Interviewer: The target is a VRR-NUC domain-containing protein from Gammaproteobacteria.

Target sequence: MHCVATEHAEQVALMRWAAAAVKRHPDLALLFAIPNGGQRHKLVAAKLRAEGVRPGVPDLFLPAPRGPHHGLFVEMKRTVGGAVSSVQKVWHRELAARGYHVVVCRGWEQAQAAILEYLCMTGVA

Starting minibinder: GGGLTEEERRREEARLRREADRLKQEADAAVEREDIRALRRLIAELRRLRRRAARHPGLAADIEWAEMKYEFVVAVLEERARQQ

Co-folded model of the target and the binder:
């Protein structure tokens, strides 16, 4: 039986890789998940809003500057399905306009490749 | 009885959820065409619907979360309009 892993499972796999790769790429220690309400219980919406959680914000942030970018945001999606919502697109555009690199990755292996590519970026800021 | 039966509550919630889904679909379209006026109207409609959904706390929370999403978009679009 062939099943497509959930977005959560893909993100867990990515974070396991990142933890294992810190020795080779020390800035991966800074990669973290952003609370964005994706798995929030419905009855806690007011609490999350009061704490500053914002719907539509990308899933992961790497606050390590590379090349012309101040950091990398990663939007995780399943390998099949999972659309980028209209509000997510607005977040992506606003973050890119402010000097962050933003990637949408379908599956943890695509995200791994994008993060490694980002970590190797060079150039004039 | 005096209040809604469990079956009546479920039917009411289903009706209100269908209304919320229609408003969210319209709002997503308004985001795509960057229509600030439509978004403001739709946020107000979602807010009124949330109040009508007070007996259904899960649905009310979902609607509130949607309002937050579209309020963010309006703020972005209004700032860009001021800069033009």
């Amino acid at each position: 039986m062939h099943c497509v892993a959930t977005e959560h499972a893909e993100q867990v796999a990515l974070m396991r890789w990142a933890a294992a790769a810190v020795k080779r790429h020390p800035d991966l220690a800074l990669l973290f998940a952003i609370p964005n309400g994706g798995q929030r219980h419905k009855l806690v919406a007011a609490k999350l809003r009061a704490e500053g959680v914002r719907p539509g914000v990308p899933d992961l942030f790497l606050p390590a500057p590379r090349g012309p970018h101040h950091g990398l945001f990663v939007e995780m999606k399943r390998t099949v399905g999972g659309a980028v919502s209209s509000v997510q697109k607005v977040w992506h555009r606003e973050l890119a306009a402010r000097g962050y690199h933003v990637v949408v990755c379908r599956g943890w292996e695509q995200a791994q490749a994008a993060i490694l590519e980002y970590l190797c970026m060079t150039g004039v800021a | 009885g005096g209040g809604l039966t469990e079956e009546e509550r479920r039917r009411e919630e289903a009706r209100l959820r269908r209304e919320a889904d229609r408003l969210k679909q319209e709002a997503d379209a308004a985001v795509e065409r960057e229509d600030i006026r439509a978004l403001r109207r739709l946020i107000a409609e979602l807010r009124r619907l949330r109040r009508r959904a007070a007996r259904h706390p899960g649905l009310a929370a979902d609607i509130e979360w949607a309002e937050m999403k579209y309020e963010f978009v309006v703020a972005v679009l209004e700032e860009r309009a001021r800069q033009q």

Designer: Every structure and outcome here is computed, with each effect judged by comparing predicted interfaces rather than by measurement.

Interviewer: Is the binder with F72V/R80Y predicted to hold the target more weakly than its parent, the starting design, or more strongly?

Designer: Far more weakly, by prediction. The binder's Phe72 packs against the target's Val90 and Trp91, and its Arg80 sits near the target's Arg93. The variant cannot be placed reliably, so its contacts are unknown, and neither edit can be blamed alone.

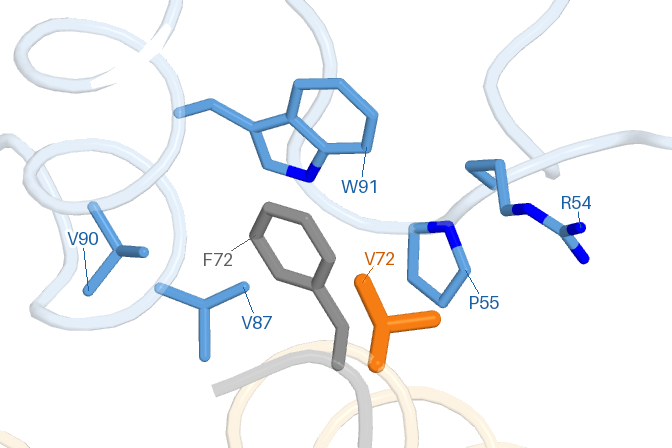
F72V near target Val90 and Trp91, with the old side chain gray, the new one orange and target residues blue. The close-ups each come from a single predicted structure, whose polar contacts are dashed; the text counts only contacts that most of the models share.

Interviewer: What would you expect E71Q/F72N to do to binding?

Designer: Probably weaken it. The binder's Glu71 only grazes the target's Arg49, and again the variant's position is uncertain. Polar asparagine may be a poor replacement for a ring against a hydrophobic patch, though both edits could contribute.

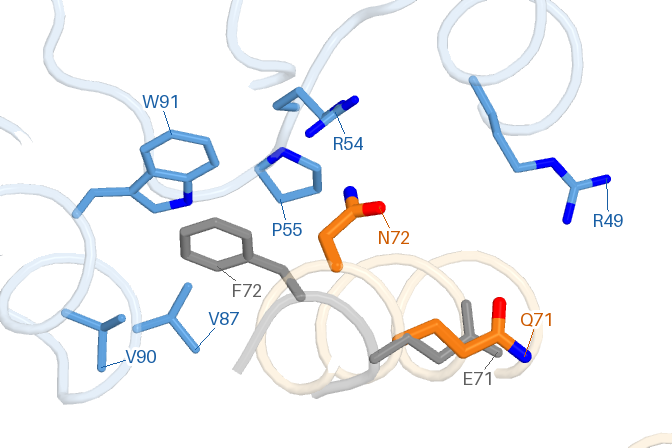
E71Q/F72N near target Arg49, Val90 and Trp91.

Interviewer: How does W65L compare with the parent?

Designer: It probably matches it. The binder's Trp65 spans target Gly37, Arg40, Ala45, Leu48, Val53 and Pro55. Leucine keeps only Ala45 and Pro55, while the binder's Val73 gains the target's Val90. The contacts don't explain why losing so much costs so little. Trp65 stays.

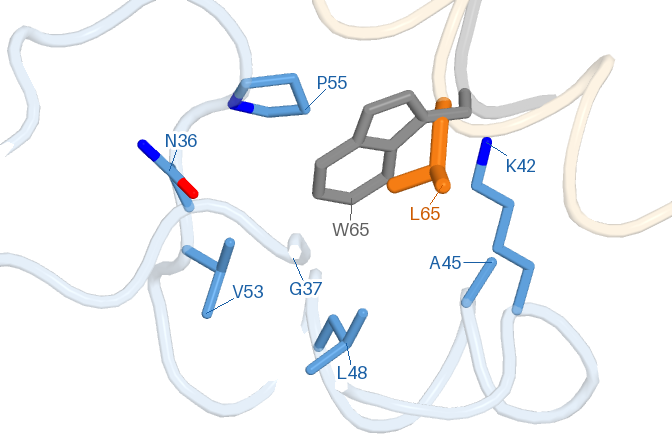
W65L near target Ala45, Leu48, Val53 and Pro55.

Interviewer: Is the F72M variant predicted to bind more weakly or more strongly?

Designer: More weakly, most likely, and the model finds no dependable placement. This step isolates the binder's Phe72. Methionine is hydrophobic too, so I infer that the target's Val90 and Trp91 prefer a rigid, flat ring.

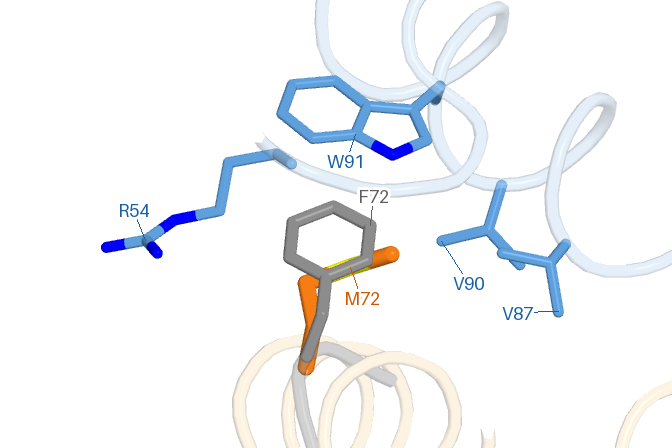
F72M near target Val90 and Trp91.

Interviewer: What do you expect from E34D/K69E?

Designer: Much stronger predicted binding, and this becomes the parent. Like the residues they replace, the binder's Asp34 brushes target Arg93 and its Glu69 packs on target Pro55 and Val87. Binder Val73 gains target Val90, and binder Arg80 forms a salt bridge with target Glu94. Swapping lysine for glutamate may suit this largely basic surface, but the edits' shares cannot be separated.

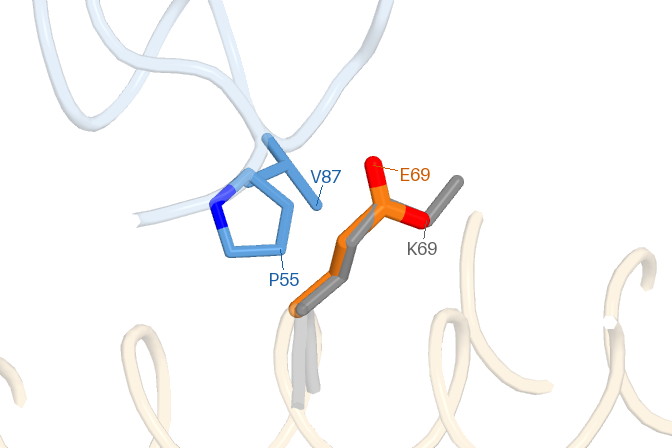
K69E beside target Pro55 and Val87.

Interviewer: How do you rate R80E against the new parent?

Designer: It probably underperforms. The binder's Arg80 pairs with target Glu94 while lying near the like-charged Arg93. Glutamate reverses this, pairing with Arg93 but approaching Glu94. With opposite charges side by side, either choice brings some repulsion.

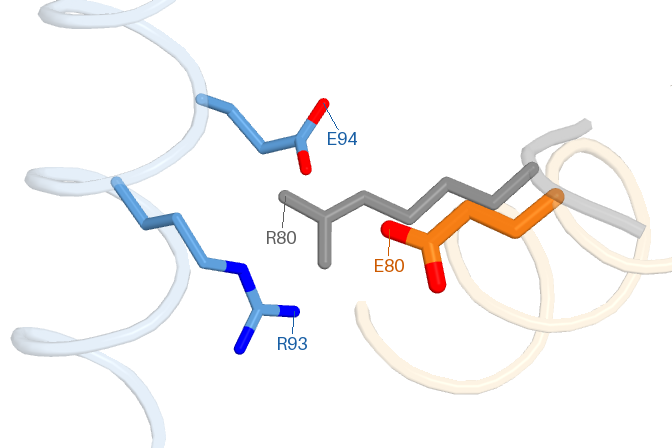
R80E beside target Arg93 and Glu94.

Interviewer: Is the I43L variant expected to bind more weakly or more strongly?

Designer: More strongly, most likely, so it is carried forward. Neither side chain at this position in the binder's second helix touches the target consistently. Yet binder Glu32 regains packing on target Ser86, and binder Asp34 forms a salt bridge with target Arg93. Leucine may adjust how the helices sit together.

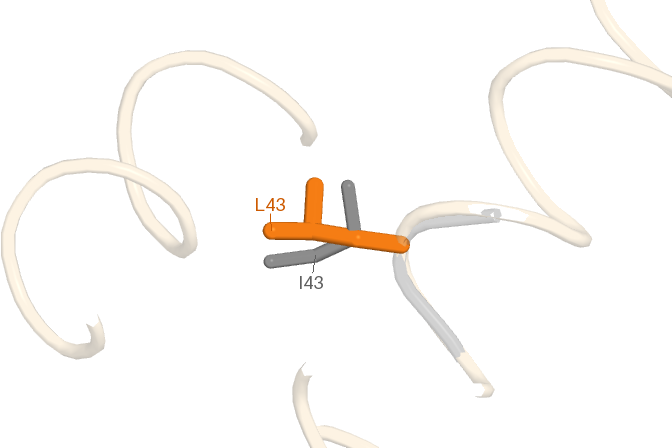
I43L, with no target residue close enough to draw.

Interviewer: What should E64V/M68K do to predicted binding?

Designer: Probably weaken it. The binder's Glu64 trades its salt bridge with target Arg49 for packing, and binder Glu71 loses its bridge to that arginine too. Binder Trp65 gains target Arg49 but loses Arg40. The new Lys68 keeps methionine's contacts with target Arg49 and Pro55, but brings a positive charge that may be unwelcome there.

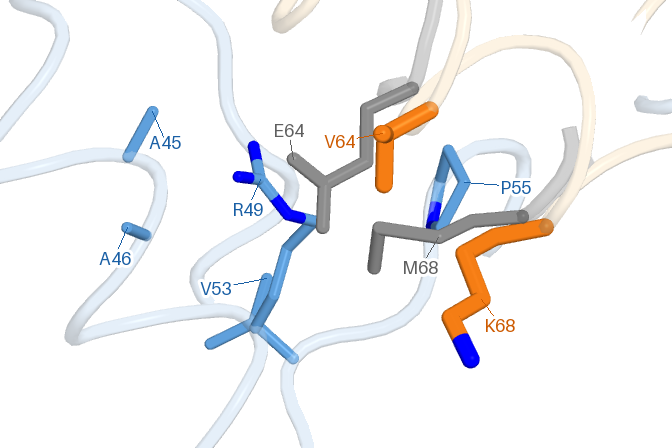
E64V/M68K near target Ala45, Arg49 and Pro55.

Interviewer: How does A61G/E64I measure up?

Designer: It probably outperforms the parent, and replaces it. The binder's Ala61 packs on target Lys42, whereas glycine makes a backbone-to-backbone hydrogen bond with target Arg40. Binder Ile64 gives up the Arg49 salt bridge to pack on target Lys42 and Ala45. Binder Pro57 gains packing on target His41 and a backbone hydrogen bond with Lys42, which binder Ala60 now touches too. Removing a methyl group may let the third helix settle closer, though the edits come together.

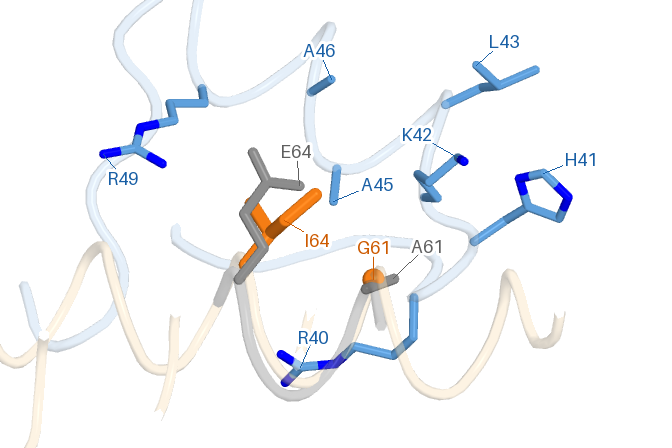
A61G/E64I near target Arg40, Lys42, Ala45 and Arg49.

Interviewer: Is the P57S/F72L variant predicted to bind more weakly or more strongly?

Designer: More weakly, most likely. The binder's Ser57 keeps proline's contacts with target His41 and Lys42, but its Leu72 touches only target Trp91, losing Val90. That loss is the likelier cause, even with binder Arg80 regaining its bridge to target Glu94.

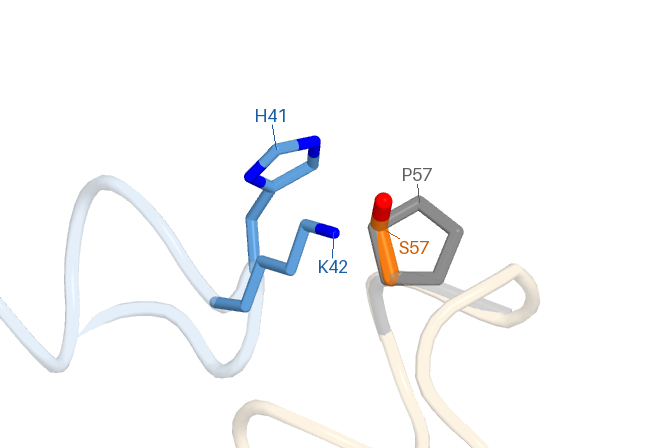
P57S beside target His41 and Lys42.

Interviewer: What effect do you expect from A60D/M68W?

Designer: Weaker predicted binding. The binder's Asp60 still packs on target Lys42, and its Trp68 adds target Leu48, Val53 and Arg54 to methionine's Arg49 and Pro55. However, binder Trp65 loses packing on target Gly38 and its hydrogen bond to the Gln39 backbone. The second large ring may displace the first.

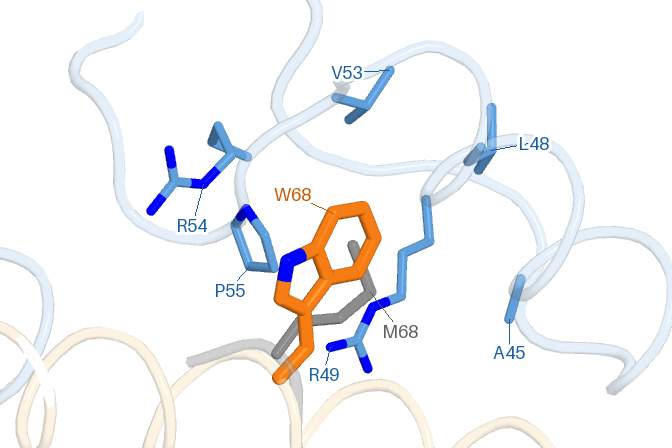
M68W near target Leu48, Arg49, Val53, Arg54 and Pro55.

Interviewer: How does P57L/G61P compare?

Designer: It probably underperforms. The binder's Leu57 drifts from target His41 and Lys42, and its Pro61 packs on the target's Leu43 instead of bonding to Arg40. Binder Ala60 loses target Lys42, and binder Asp62 loses its packing and salt bridge with target Arg40. Proline adds bulk and lacks a backbone NH, so it plausibly disrupts this close fit.

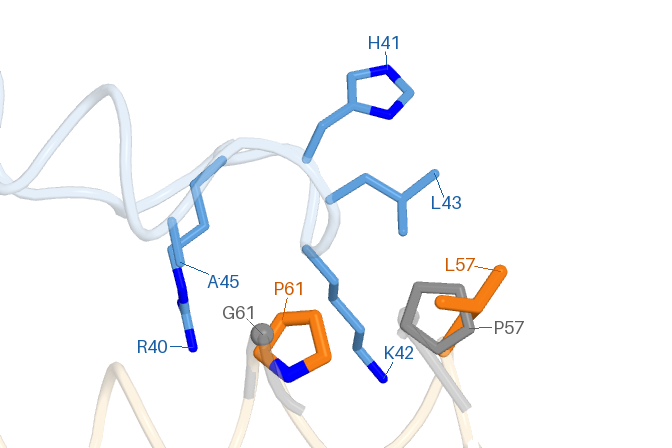
P57L/G61P near target Arg40, His41, Lys42 and Leu43.

Interviewer: Is the R80Q variant expected to bind more weakly or more strongly?

Designer: More weakly, most likely. Glutamine on the binder removes the like-charge pairing with target Arg93 and hydrogen-bonds to target Glu94. That looks helpful, so the contacts don't explain the result. Arg80 stays.

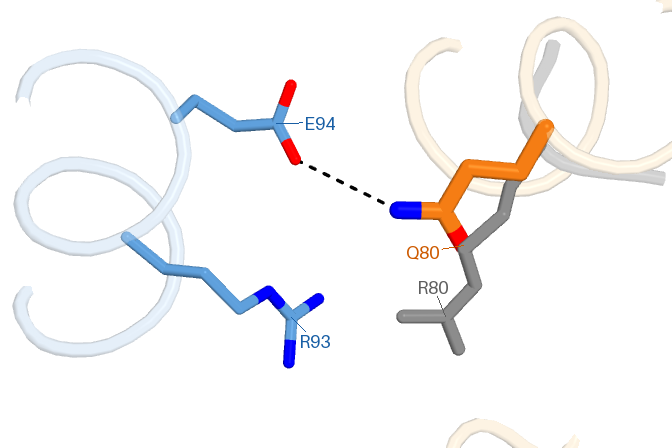
R80Q beside target Arg93 and Glu94.

Interviewer: What would P57K/G61A do to predicted binding?

Designer: Probably weaken it. The binder's Lys57 leaves target His41 and Lys42 and only skims the target's Leu43. Binder Ala61 packs on target Lys42 in place of the backbone bond to Arg40. Binder Ala60 loses Lys42, and binder Asp62 switches its salt bridge from Arg40 to Lys42. This end of the helix appears to shift.

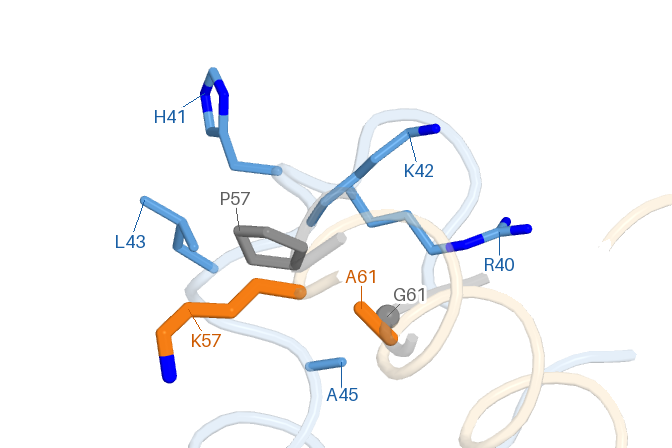
P57K/G61A near target Arg40, His41, Lys42 and Leu43.

Interviewer: How do you rate P57N/I64V?

Designer: It probably matches the parent, which stays. The binder's Asn57 retains proline's contacts and adds a hydrogen bond to target His41, while the shorter Val64 keeps target Ala45 but loses Lys42. These may cancel, or both may matter little.

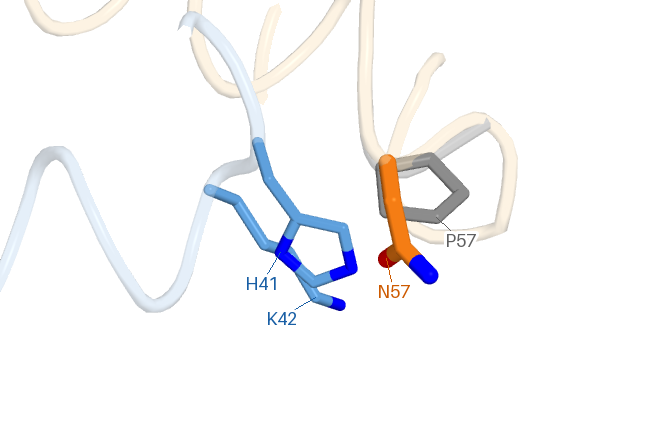
P57N beside target His41 and Lys42.

Interviewer: Is the E6P/A81E variant predicted to bind more weakly or more strongly?

Designer: Probably neither; it comes out roughly equal to the parent. These positions lie near the binder's two ends, without lasting target contact before or after. Neither edit is kept.

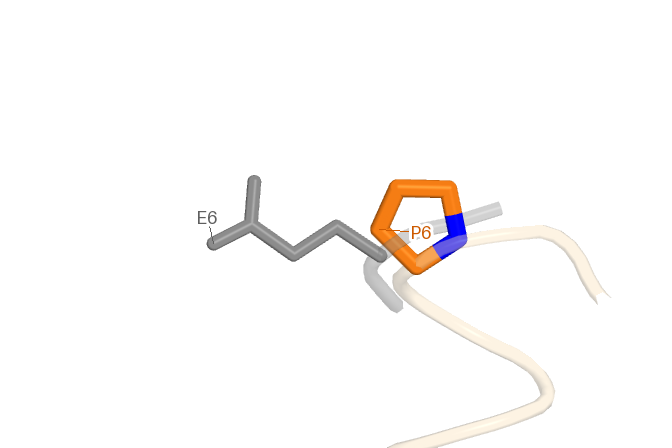
E6P, with no target residue close enough to draw.

Interviewer: What do you expect of E32Q/F72L?

Designer: Much weaker predicted binding. The binder's Glu32 packs on target Ser86 and forms a salt bridge with Lys89, while glutamine loses the bridge and hardly reaches Ser86. Binder Leu72 again misses target Val90. Binder Arg80 regains target Glu94, but binder Arg50 approaches the like-charged target Arg49. Both edits plausibly contribute.

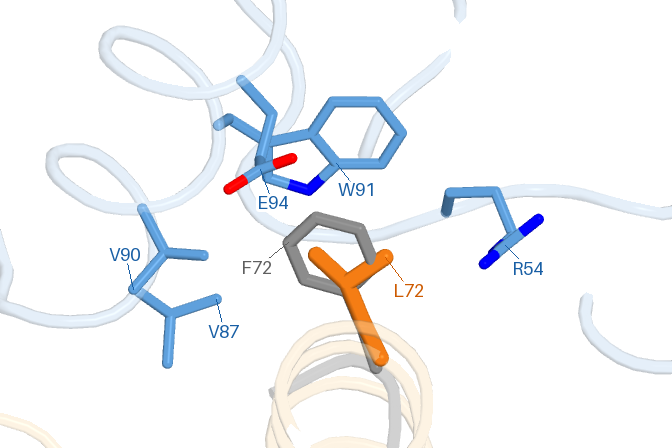
F72L near target Val90 and Trp91.

Interviewer: How does G61A alone compare with the parent?

Designer: It probably underperforms. Alanine packs on target Lys42 but loses the backbone bond to Arg40. Binder Pro57 loses its packing on target His41 and its bond to Lys42, and binder Ala60 loses Lys42 too. This isolates the binder's Gly61 and suggests that even a methyl group obstructs the close approach.

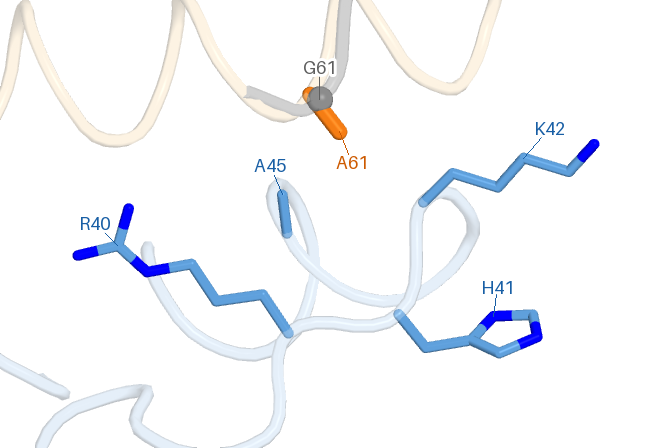
G61A near target Arg40, His41 and Lys42.

Interviewer: Which design comes out best overall?

Designer: The one carrying E34D/I43L/A61G/E64I/K69E. It is predicted to bind far better than the start, with a confidently modelled interface.

Its sequence: GGGLTEEERRREEARLRREADRLKQEADAAVERDDIRALRRLLAELRRLRRRAARHPGLAGDIIWAEMEYEFVVAVLEERARQQ

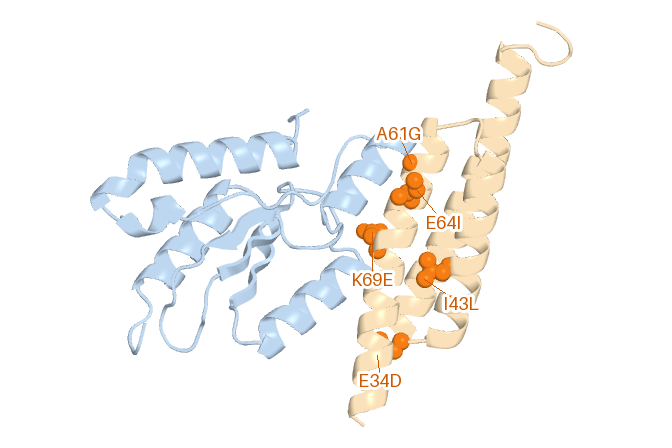
The final complex, with the target pale blue, the binder pale orange and side chains that differ from the start as orange spheres.

Interviewer: What does this target want from a binder?

Designer: The predictions favor an interface carried mainly by the binder's third helix. Its Phe72 should stay against target Val90 and Trp91, since every variant replacing it fares worse. Its Gly61 allows backbone contact with target Arg40, supported by proline or perhaps asparagine at 57, Asp62 pairing with Arg40, and a hydrophobic residue at 64 against target Ala45. Binder Trp65 and Met68 cover the region around target Pro55, although leucine is tolerated at 65.

Acidic binder residues seem to suit the basic surroundings: Glu32 pairs with target Lys89, and Glu67 and Glu71 with target Arg49. The binder's Asp34 and Glu69 help as a pair, and its Leu43 helps indirectly.

The predictions argue against adding a side chain at binder position 61 or exchanging Arg80 for glutamate or glutamine. Less certainly, since they come paired with other edits, they also disfavor lysine or tryptophan at 68, leucine or lysine at 57, and removing the charge at 32.